Recognition of an actinomycete SH3 domain-containing protein by a minibinder

A leucine on a short helix stands out in this binding site, offering a compact aliphatic side chain on a surface otherwise rich in tryptophans and acidic residues. It belongs to the target, an SH3 domain-containing protein from Actinomycetes, whose sequence here may be a single domain. The binder is a helical miniprotein of 89 residues. All structures are computer predictions, and every outcome is calculated from the modelled interface rather than measured.

Target sequence: MAEWSAGQRVRLVQDHRAPDRPALRVKVGDVVTLGKNDDRTWPAFIWAVDAAGVGGWVPERYFRRLDEAGAAEVVHDYDTTELSADEGSVVEVVDVDVDSGWLWCRADDGAVGWVPILALEQLEPR

Starting binder: SLKGMIKLLVRFFSKDVDKKEAKEEVEKEAKDATNREDLREALMKLAKKNPKMAKALLKRFKAFDSDLDEAAEEAARLMFNTYKRNHEP

In silico complex, binder last:
């Protein structure tokens, strides 16, 4: 598997479209309600809902559970914004989350957001 | 079953395998998959039957010293995480 690093230019090999819902953004110290884990394997993401009712998938390692009913404290800031881009587009990798399988990318127009690794290929250094 | 997962798998394999072939084989092997482990097992069965699919997995997911089983595990992980994030519960 190819290594990914901040600063790389990468190309989309398929379209990516952000979901048609508001992005969840959480900060350390926020309290959220977590959804049930309905996967019998190791999931990278868990569904979280903030006090305003905005939901999103967040790496579960970024929460500390407060009870068995689903309340959790955020222990790491996270922005669920996804970057929409067409197949063939080139974007810059800004941050890497190999464990989740997504990269935080920046488009030439300044838009930022997560793009799945499956949608990307590395470019030659030139 | 994760029907959206089947579409993701077909799209993945279609980059390296005939689209009709990919669709037929993926649907046959993965129709009952409901979780990440089921998906990994389906990928292994596909790779054992179809050398082009084995090559596609190794090409995309092979680490320096990994084998096909490790490539299938990584593929399943990435595909499941991509699929899960694209859907609300």
């Amino acid at each position: 598997m190819a290594e990914w690093s901040a600063g790389q230019r990468v190309r989309l090999v398929q379209d990516h479209r952000a979901p048609d819902r508001p992005a969840l953004r959480v900060k350390v110290g926020d309290v959220v309600t977590l959804g049930k884990n309905d996967d019998r394997t190791w999931p990278a993401f868990i569904w979280a809902v903030d006090a305003a009712g905005v939901g999103g998938w967040v790496p579960e390692r970024y929460f500390r559970r407060l009870d068995e009913a689903g309340a959790a404290e955020v222990v790491h800031d996270y922005d669920t914004t996804e970057l929409s881009a067409d197949e063939g587009s080139v974007v810059e990798v800004v941050d890497v989350d190999v464990d989740s399988g997504w990269l935080w990318c920046r488009a030439d127009d300044g838009a930022v957001g997560w793009v799945p690794i499956l949608a990307l290929e590395q470019l030659e250094p030139r | 079953s994760l029907k959206g997962m089947i579409k993701l798998l077909v799209r993945f394999f279609s980059k390296d395998v005939d689209k009709k072939e990919a669709k037929e084989e993926v649907e046959k092997e993965a129709k009952d998959a409901t979780n990440r482990e089921d998906l990994r097992e389906a990928l292994m069965k596909l790779a054992k039957k179809n050398p082009k699919m084995a090559k596609a997995l190794l090409k995309r997911f092979k680490a320096f010293d990994s084998d096909l089983d490790e490539a299938a595990e990584e593929a399943a992980r990435l595909m499941f995480n991509t699929y899960k994030r694209n859907h609300e519960p």

That leucine is the target's Leu118, and the binder initially meets it with Phe61, Met79 and Thr82. The binder's fifth helix and C-terminal tail supply most of the interface, reaching across to the target's tryptophans.

1. With R77F and H87N, the candidate outperforms the starting binder in silico and becomes the working design. Arg77, on helix 5, hydrogen-bonds to the backbone of the target's Val98 and Asp99, whereas phenylalanine lies against Asp99 and Gly101. A flat ring may suit the backbone that glycine leaves exposed. In the tail, Asn87 keeps histidine's backbone hydrogen bond to the target's Trp57. Neither mutation can be credited separately.

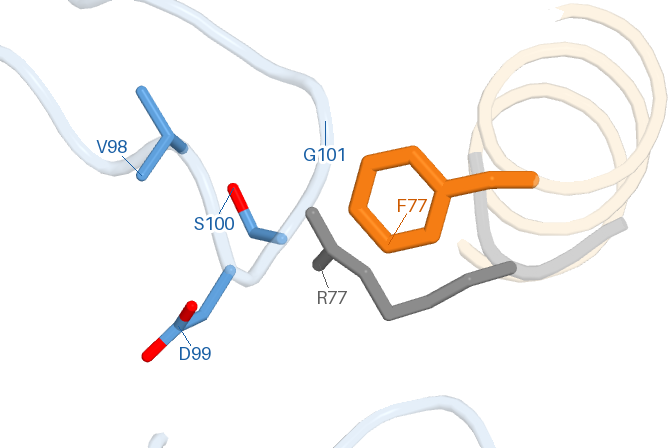
R77F beside the target's Val98, Asp99 and Gly101, with the old side chain gray, the new one orange and target residues blue. Here and below, any dashes link polar atoms that lie close in one sampled model; the discussion ignores those that don't recur across predictions.

2. R85T with E88L underperforms the working design by a wide margin. Arg85, on helix 5, rests against the target's Trp42, Trp102 and Trp114 and hydrogen-bonds to its Tyr78. Threonine touches Phe45 and Trp102 but loses that bond, while Leu88 keeps glutamate's contact with the target's Trp47 and adds Arg21. Aromatic rings attract arginine's flat cation, so its removal is a plausible cause, although the mutations are not separated.

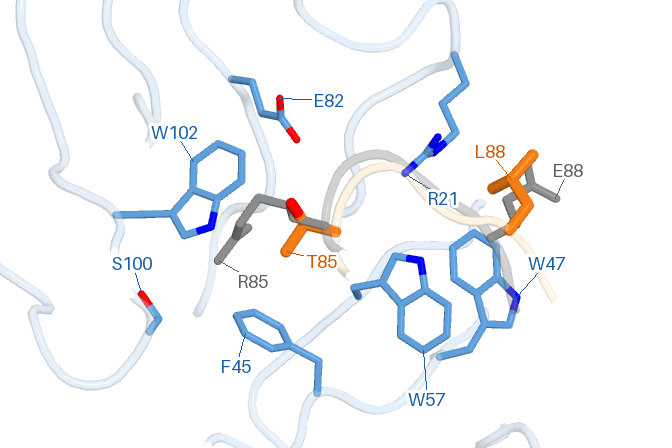
R85T and E88L with the target's Arg21, Phe45, Trp47 and Trp102.

3. R85P alone also underperforms badly in silico. Proline gives up arginine's aromatic partners for the target's Trp57, and the binder shifts, losing hydrogen bonds to the target's Ser100 and Trp57. Proline lacks both the charge and the amide hydrogen that a helix uses, so lost contacts and backbone strain may each contribute.

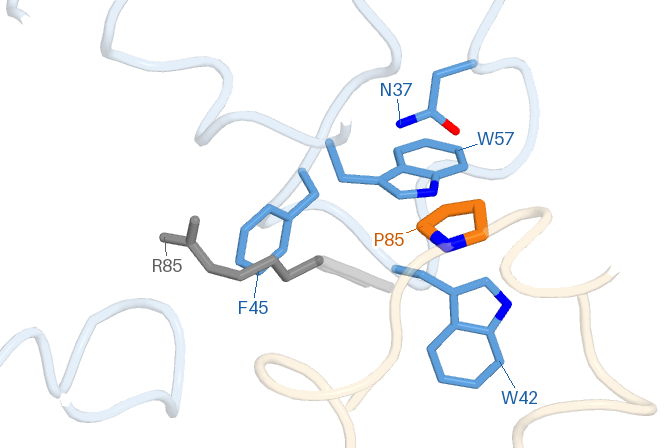
R85P near the target's Trp42, Phe45 and Trp57, with the old binder laid onto the new pose.

4. F80W outperforms the working design and is carried forward. Phe80, on helix 5, only grazes the target's loop residues Asp39 and Thr41. Tryptophan settles against Asp39 and hydrogen-bonds to it. The gain probably reflects the indole NH, which gives an acidic neighbor a donor that a phenyl ring cannot offer.

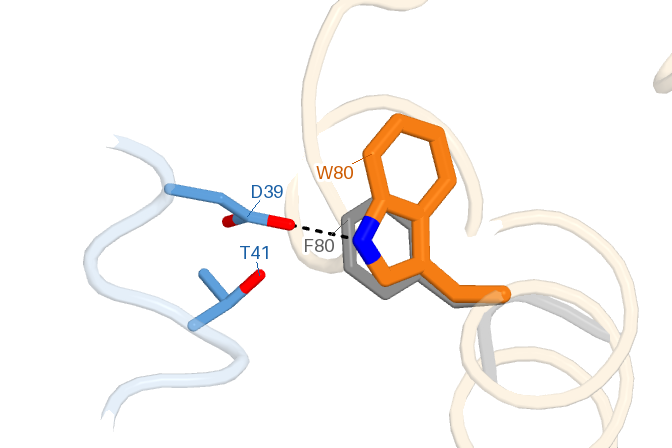
F80W beside the target's Asp39 and Thr41.

5. The L78V candidate underperforms and is set aside. Leucine and valine at this helix 5 position both touch the target's Ile117 and Leu118, but the binder's Arg60 loses its hydrogen bond to the Ile117 backbone. Valine is shorter and less suited to a helix, which may outweigh new contacts made by the binder's Lys84 and Asn86.

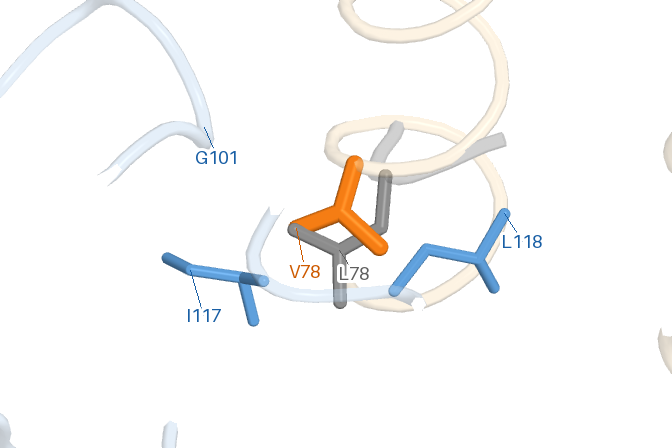
L78V with the target's Gly101, Ile117 and Leu118.

6. Combining R85F and N86I yields a candidate that underperforms severely. In the working design, Arg85 engages the target's Tyr78 and Trp102, while Asn86 touches its Pro19 and hydrogen-bonds to its Glu82. The candidate cannot be placed reliably, so its contacts are unknown. Neither new side chain can form those hydrogen bonds, suggesting that hydrophobic bulk alone is insufficient here.

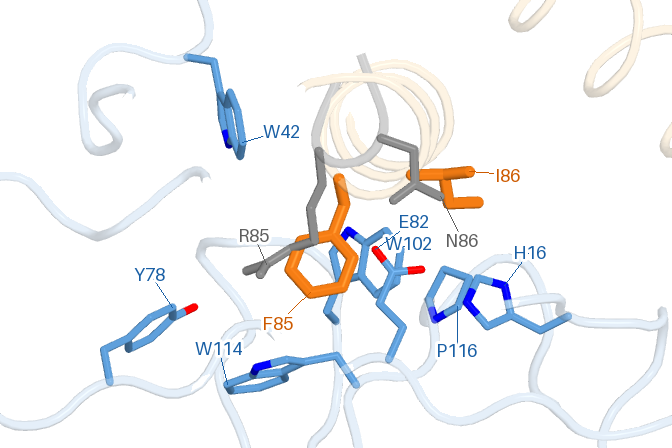
R85F and N86I overlaid on the earlier pose, near the target's Tyr78, Glu82 and Trp102.

7. L8A greatly underperforms in silico. Leu8 reaches from helix 1 to the target's Leu118, whereas alanine makes no lasting contact. The binder's Lys15 also loses its hold on the target's Val13 and Glu87, so the larger side chain may help seat the whole helix.

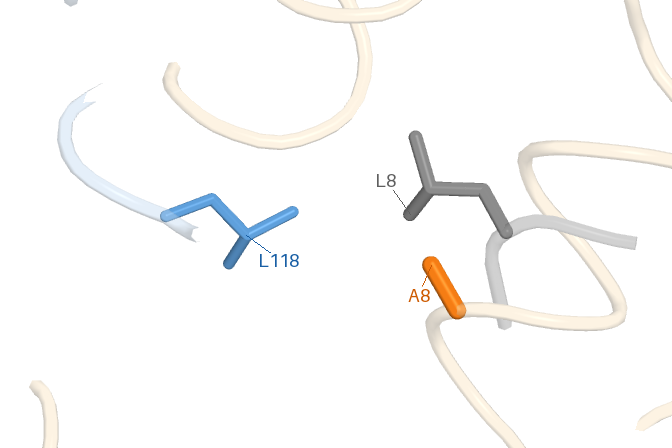
L8A opposite the target's Leu118.

8. M79F outperforms the working design and is retained. Both side chains extend from helix 5 to the target's Leu118, but a rigid ring may cover it better than flexible methionine. Elsewhere, the binder's Asn35 gains contact with the target's Thr41, and Lys84 forms a salt bridge to the target's Asp39, while Lys15 loses its bridge to the target's Glu87. Part of the benefit could therefore be indirect.

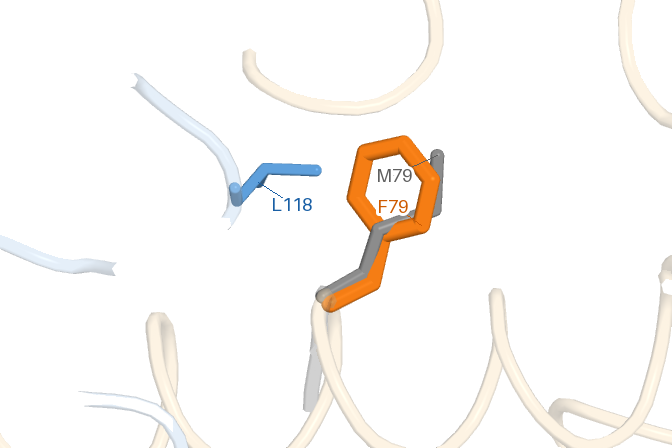
M79F beside the target's Leu118.

9. With F61L, the candidate underperforms sharply. Phe61, on helix 4, leans on the target's Leu118, and the leucine variant has no dependable binding geometry. The ring may be needed to fill this space or to brace the binder's own helices.

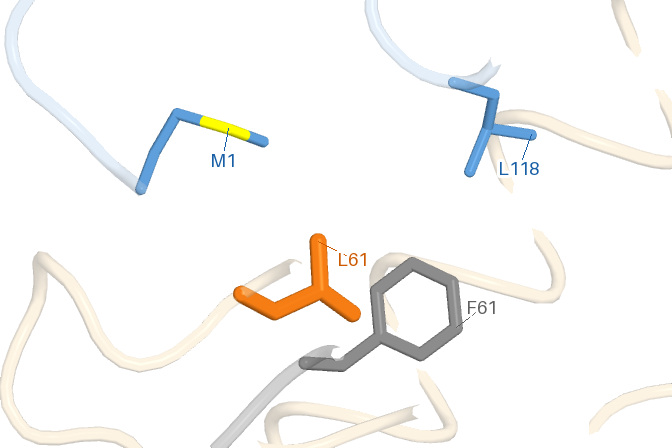
F61L with the target's Met1 and Leu118.

10. R85P paired with E88P underperforms heavily. The binder shifts, and Pro85 meets the target's Trp57 in place of Tyr78, Trp102 and Trp114. Pro88 stays on the target's Trp47 but lacks glutamate's salt bridge to its Arg21. Judging from candidate 3, R85P could account for the decline by itself.

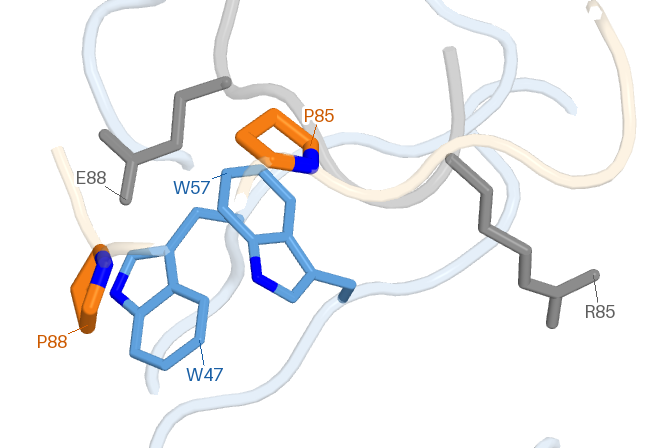
R85P and E88P near the target's Trp47 and Trp57, with the old binder laid onto the new pose.

11. E88P alone performs on a par with the working design and is not adopted. Proline preserves the tail's packing against the target's Arg21 and Trp47 while forfeiting the salt bridge. That charge pair apparently adds little, as is common where water competes for both partners.

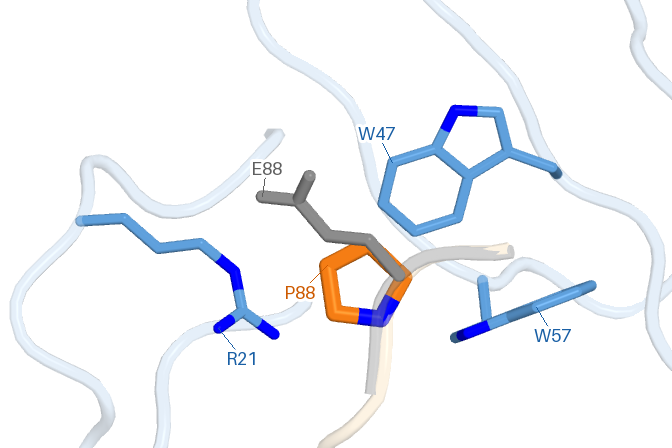
E88P with the target's Arg21, Trp47 and Trp57.

12. A72V together with R85P underperforms by a large margin. Ala72, on helix 5, has no persistent contact with the target, and the candidate's placement is too uncertain to interpret. Removing Arg85 from the target's Tyr78, Trp102 and Trp114 is again the likely cause; the valine's own effect is unknown.

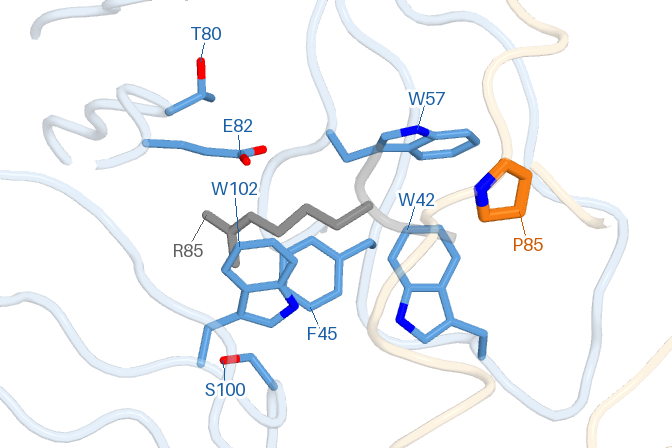
R85P overlaid on the earlier pose, near the target's Trp42, Phe45 and Trp102.

13. The candidate bearing F61L and E74T strongly underperforms in silico. In the working design, Phe61 touches the target's Leu118, and Glu74, on helix 5, touches its Met1. No trustworthy arrangement emerges after mutation. F61L alone behaves the same way, so little can be inferred about threonine.

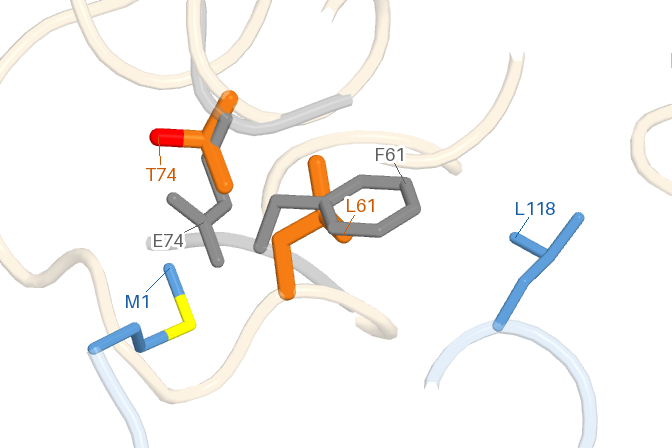
E74T and F61L overlaid on the earlier pose, with the target's Met1 and Leu118.

14. L78Y with F79L underperforms severely. The binder's new tyrosine contacts the target's Gly101 and Ile117, giving up leucine's contact with Leu118, while Leu79 still reaches Leu118 with a smaller side chain. Moving the ring one position along the helix may spoil the fit around that residue, though either mutation could be responsible.

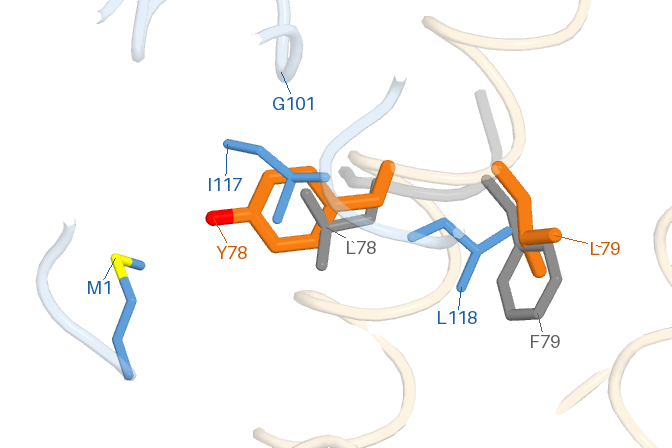
L78Y and F79L with the target's Gly101, Ile117 and Leu118.

15. K62A with E88P roughly matches the working design, which stays unchanged. Neither lysine nor alanine at loop position 62 holds a steady contact with the target. Pro88 again lies against the target's Arg21 and Trp47 without a salt bridge, consistent with a tolerant tail position.

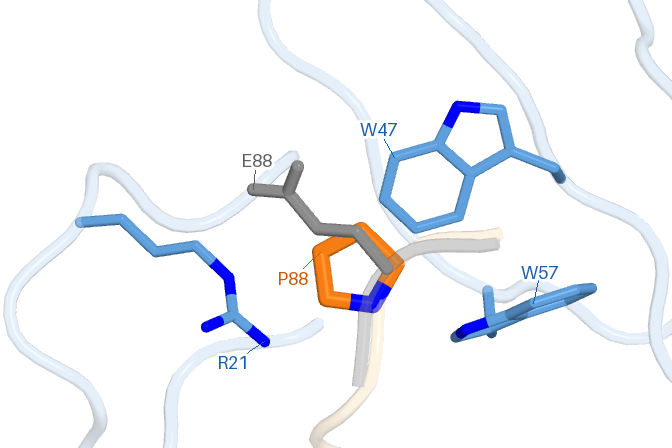
E88P beside the target's Arg21, Trp47 and Trp57.

16. R11K with E88P underperforms by a wide margin. On helix 1, lysine keeps arginine's contact with the target's Gln14 and adds a salt bridge to its Glu87, while Pro88 packs as before. The binder's Asn86 loses its bond to the target's Glu82. Since E88P alone is neutral, suspicion falls on R11K or the pairing, but the contacts do not explain so large a drop.

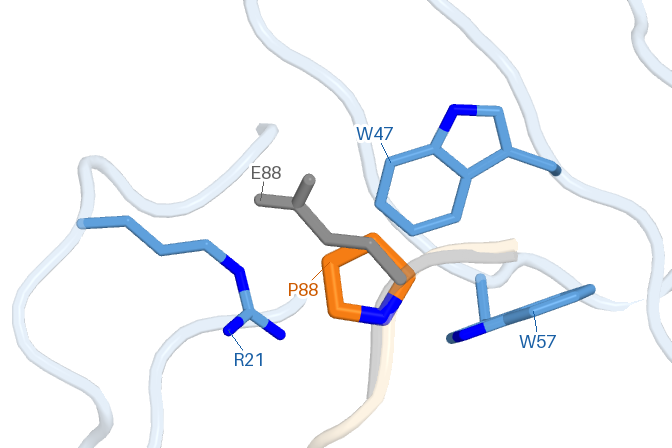
E88P alongside the target's Arg21, Trp47 and Trp57.

17. N35L greatly underperforms the working design. Asn35 sits in a binder loop against the target's Thr41, and with leucine the complex cannot be modelled with confidence. Asparagine often supports turns that leucine accommodates poorly, so a change in loop shape is one possible reason.

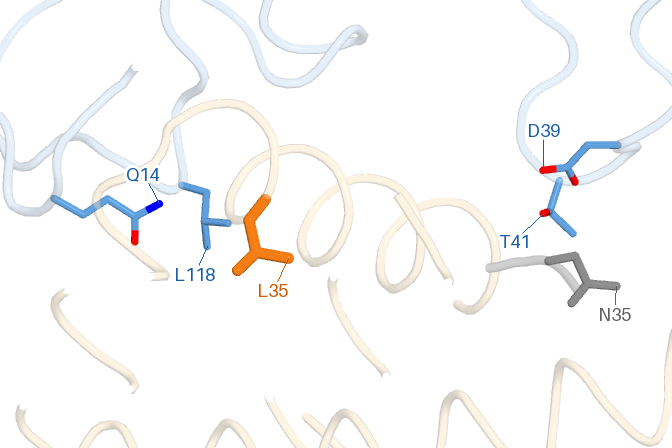
N35L overlaid on the earlier pose, with the target's Asp39 and Thr41.

18. K62A by itself underperforms drastically in silico. Lys62 has no stable partner on the target, yet the alanine variant finds no reliable placement. The contacts explain neither this result nor why the same mutation is tolerated alongside E88P in candidate 15.

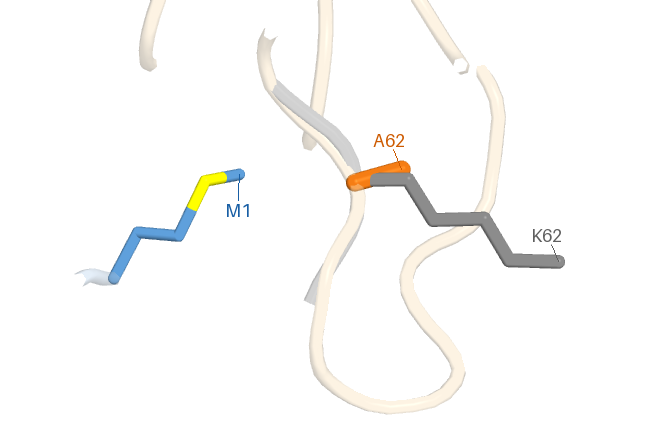
K62A overlaid on the earlier pose, near the target's Met1.

19. F79I underperforms and is not kept. Isoleucine still touches the target's Leu118, but the binder's Asn35 and Arg36 lose contacts with its Thr41, and Asn81 loses a hydrogen bond to its Trp42. Other contacts form, apparently without compensating. The shorter, branched side chain may seat helix 5 less well than phenylalanine does.

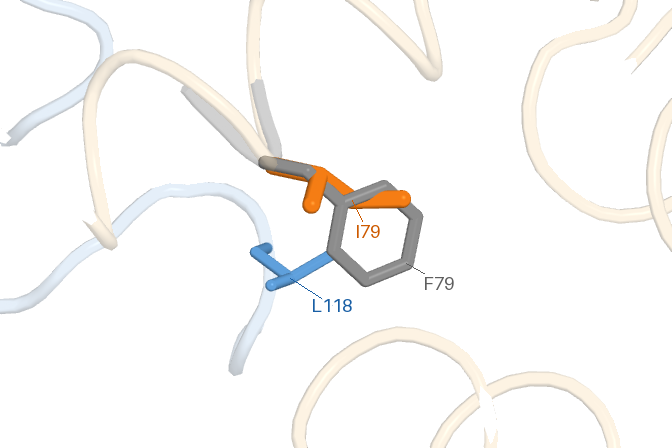
F79I beside the target's Leu118.

The best design is candidate 8, which carries R77F, M79F, F80W and H87N. It far outperforms the starting binder in silico, and its interface is predicted with confidence.

Final binder: SLKGMIKLLVRFFSKDVDKKEAKEEVEKEAKDATNREDLREALMKLAKKNPKMAKALLKRFKAFDSDLDEAAEEAAFLFWNTYKRNNEP

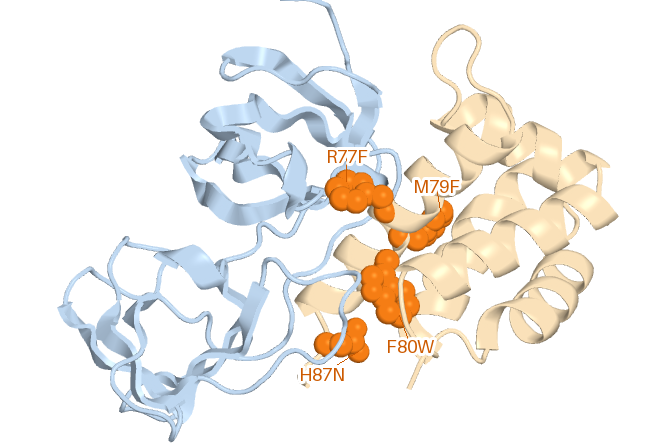
The whole final complex, with the target pale blue, the binder pale orange and side chains that differ from the start as orange spheres.

The predictions favor a binder that surrounds the target's Ile117 and Leu118 with large hydrophobic side chains: phenylalanine at binder positions 61 and 79 and leucine at 78, supported by Leu8. Along helix 5 they favor tryptophan at 80, hydrogen-bonded to the target's Asp39, and arginine at 85, among the target's Tyr78, Trp102 and Trp114. The binder's Asn81, Thr82, Lys84 and Asn86 complete this face with polar side chains, although none is tested alone. Phe77 and Asn87 are supported only as a pair.

The predictions disfavor smaller side chains at binder positions 8, 61, 78 and 79, leucine in place of Asn35, and every candidate that replaces Arg85. They also argue for keeping Arg11 and Lys62, for reasons the contacts leave unclear. Proline is tolerated at tail position 88, where the salt bridge appears dispensable, but is predicted to be costly at position 85 within the helix.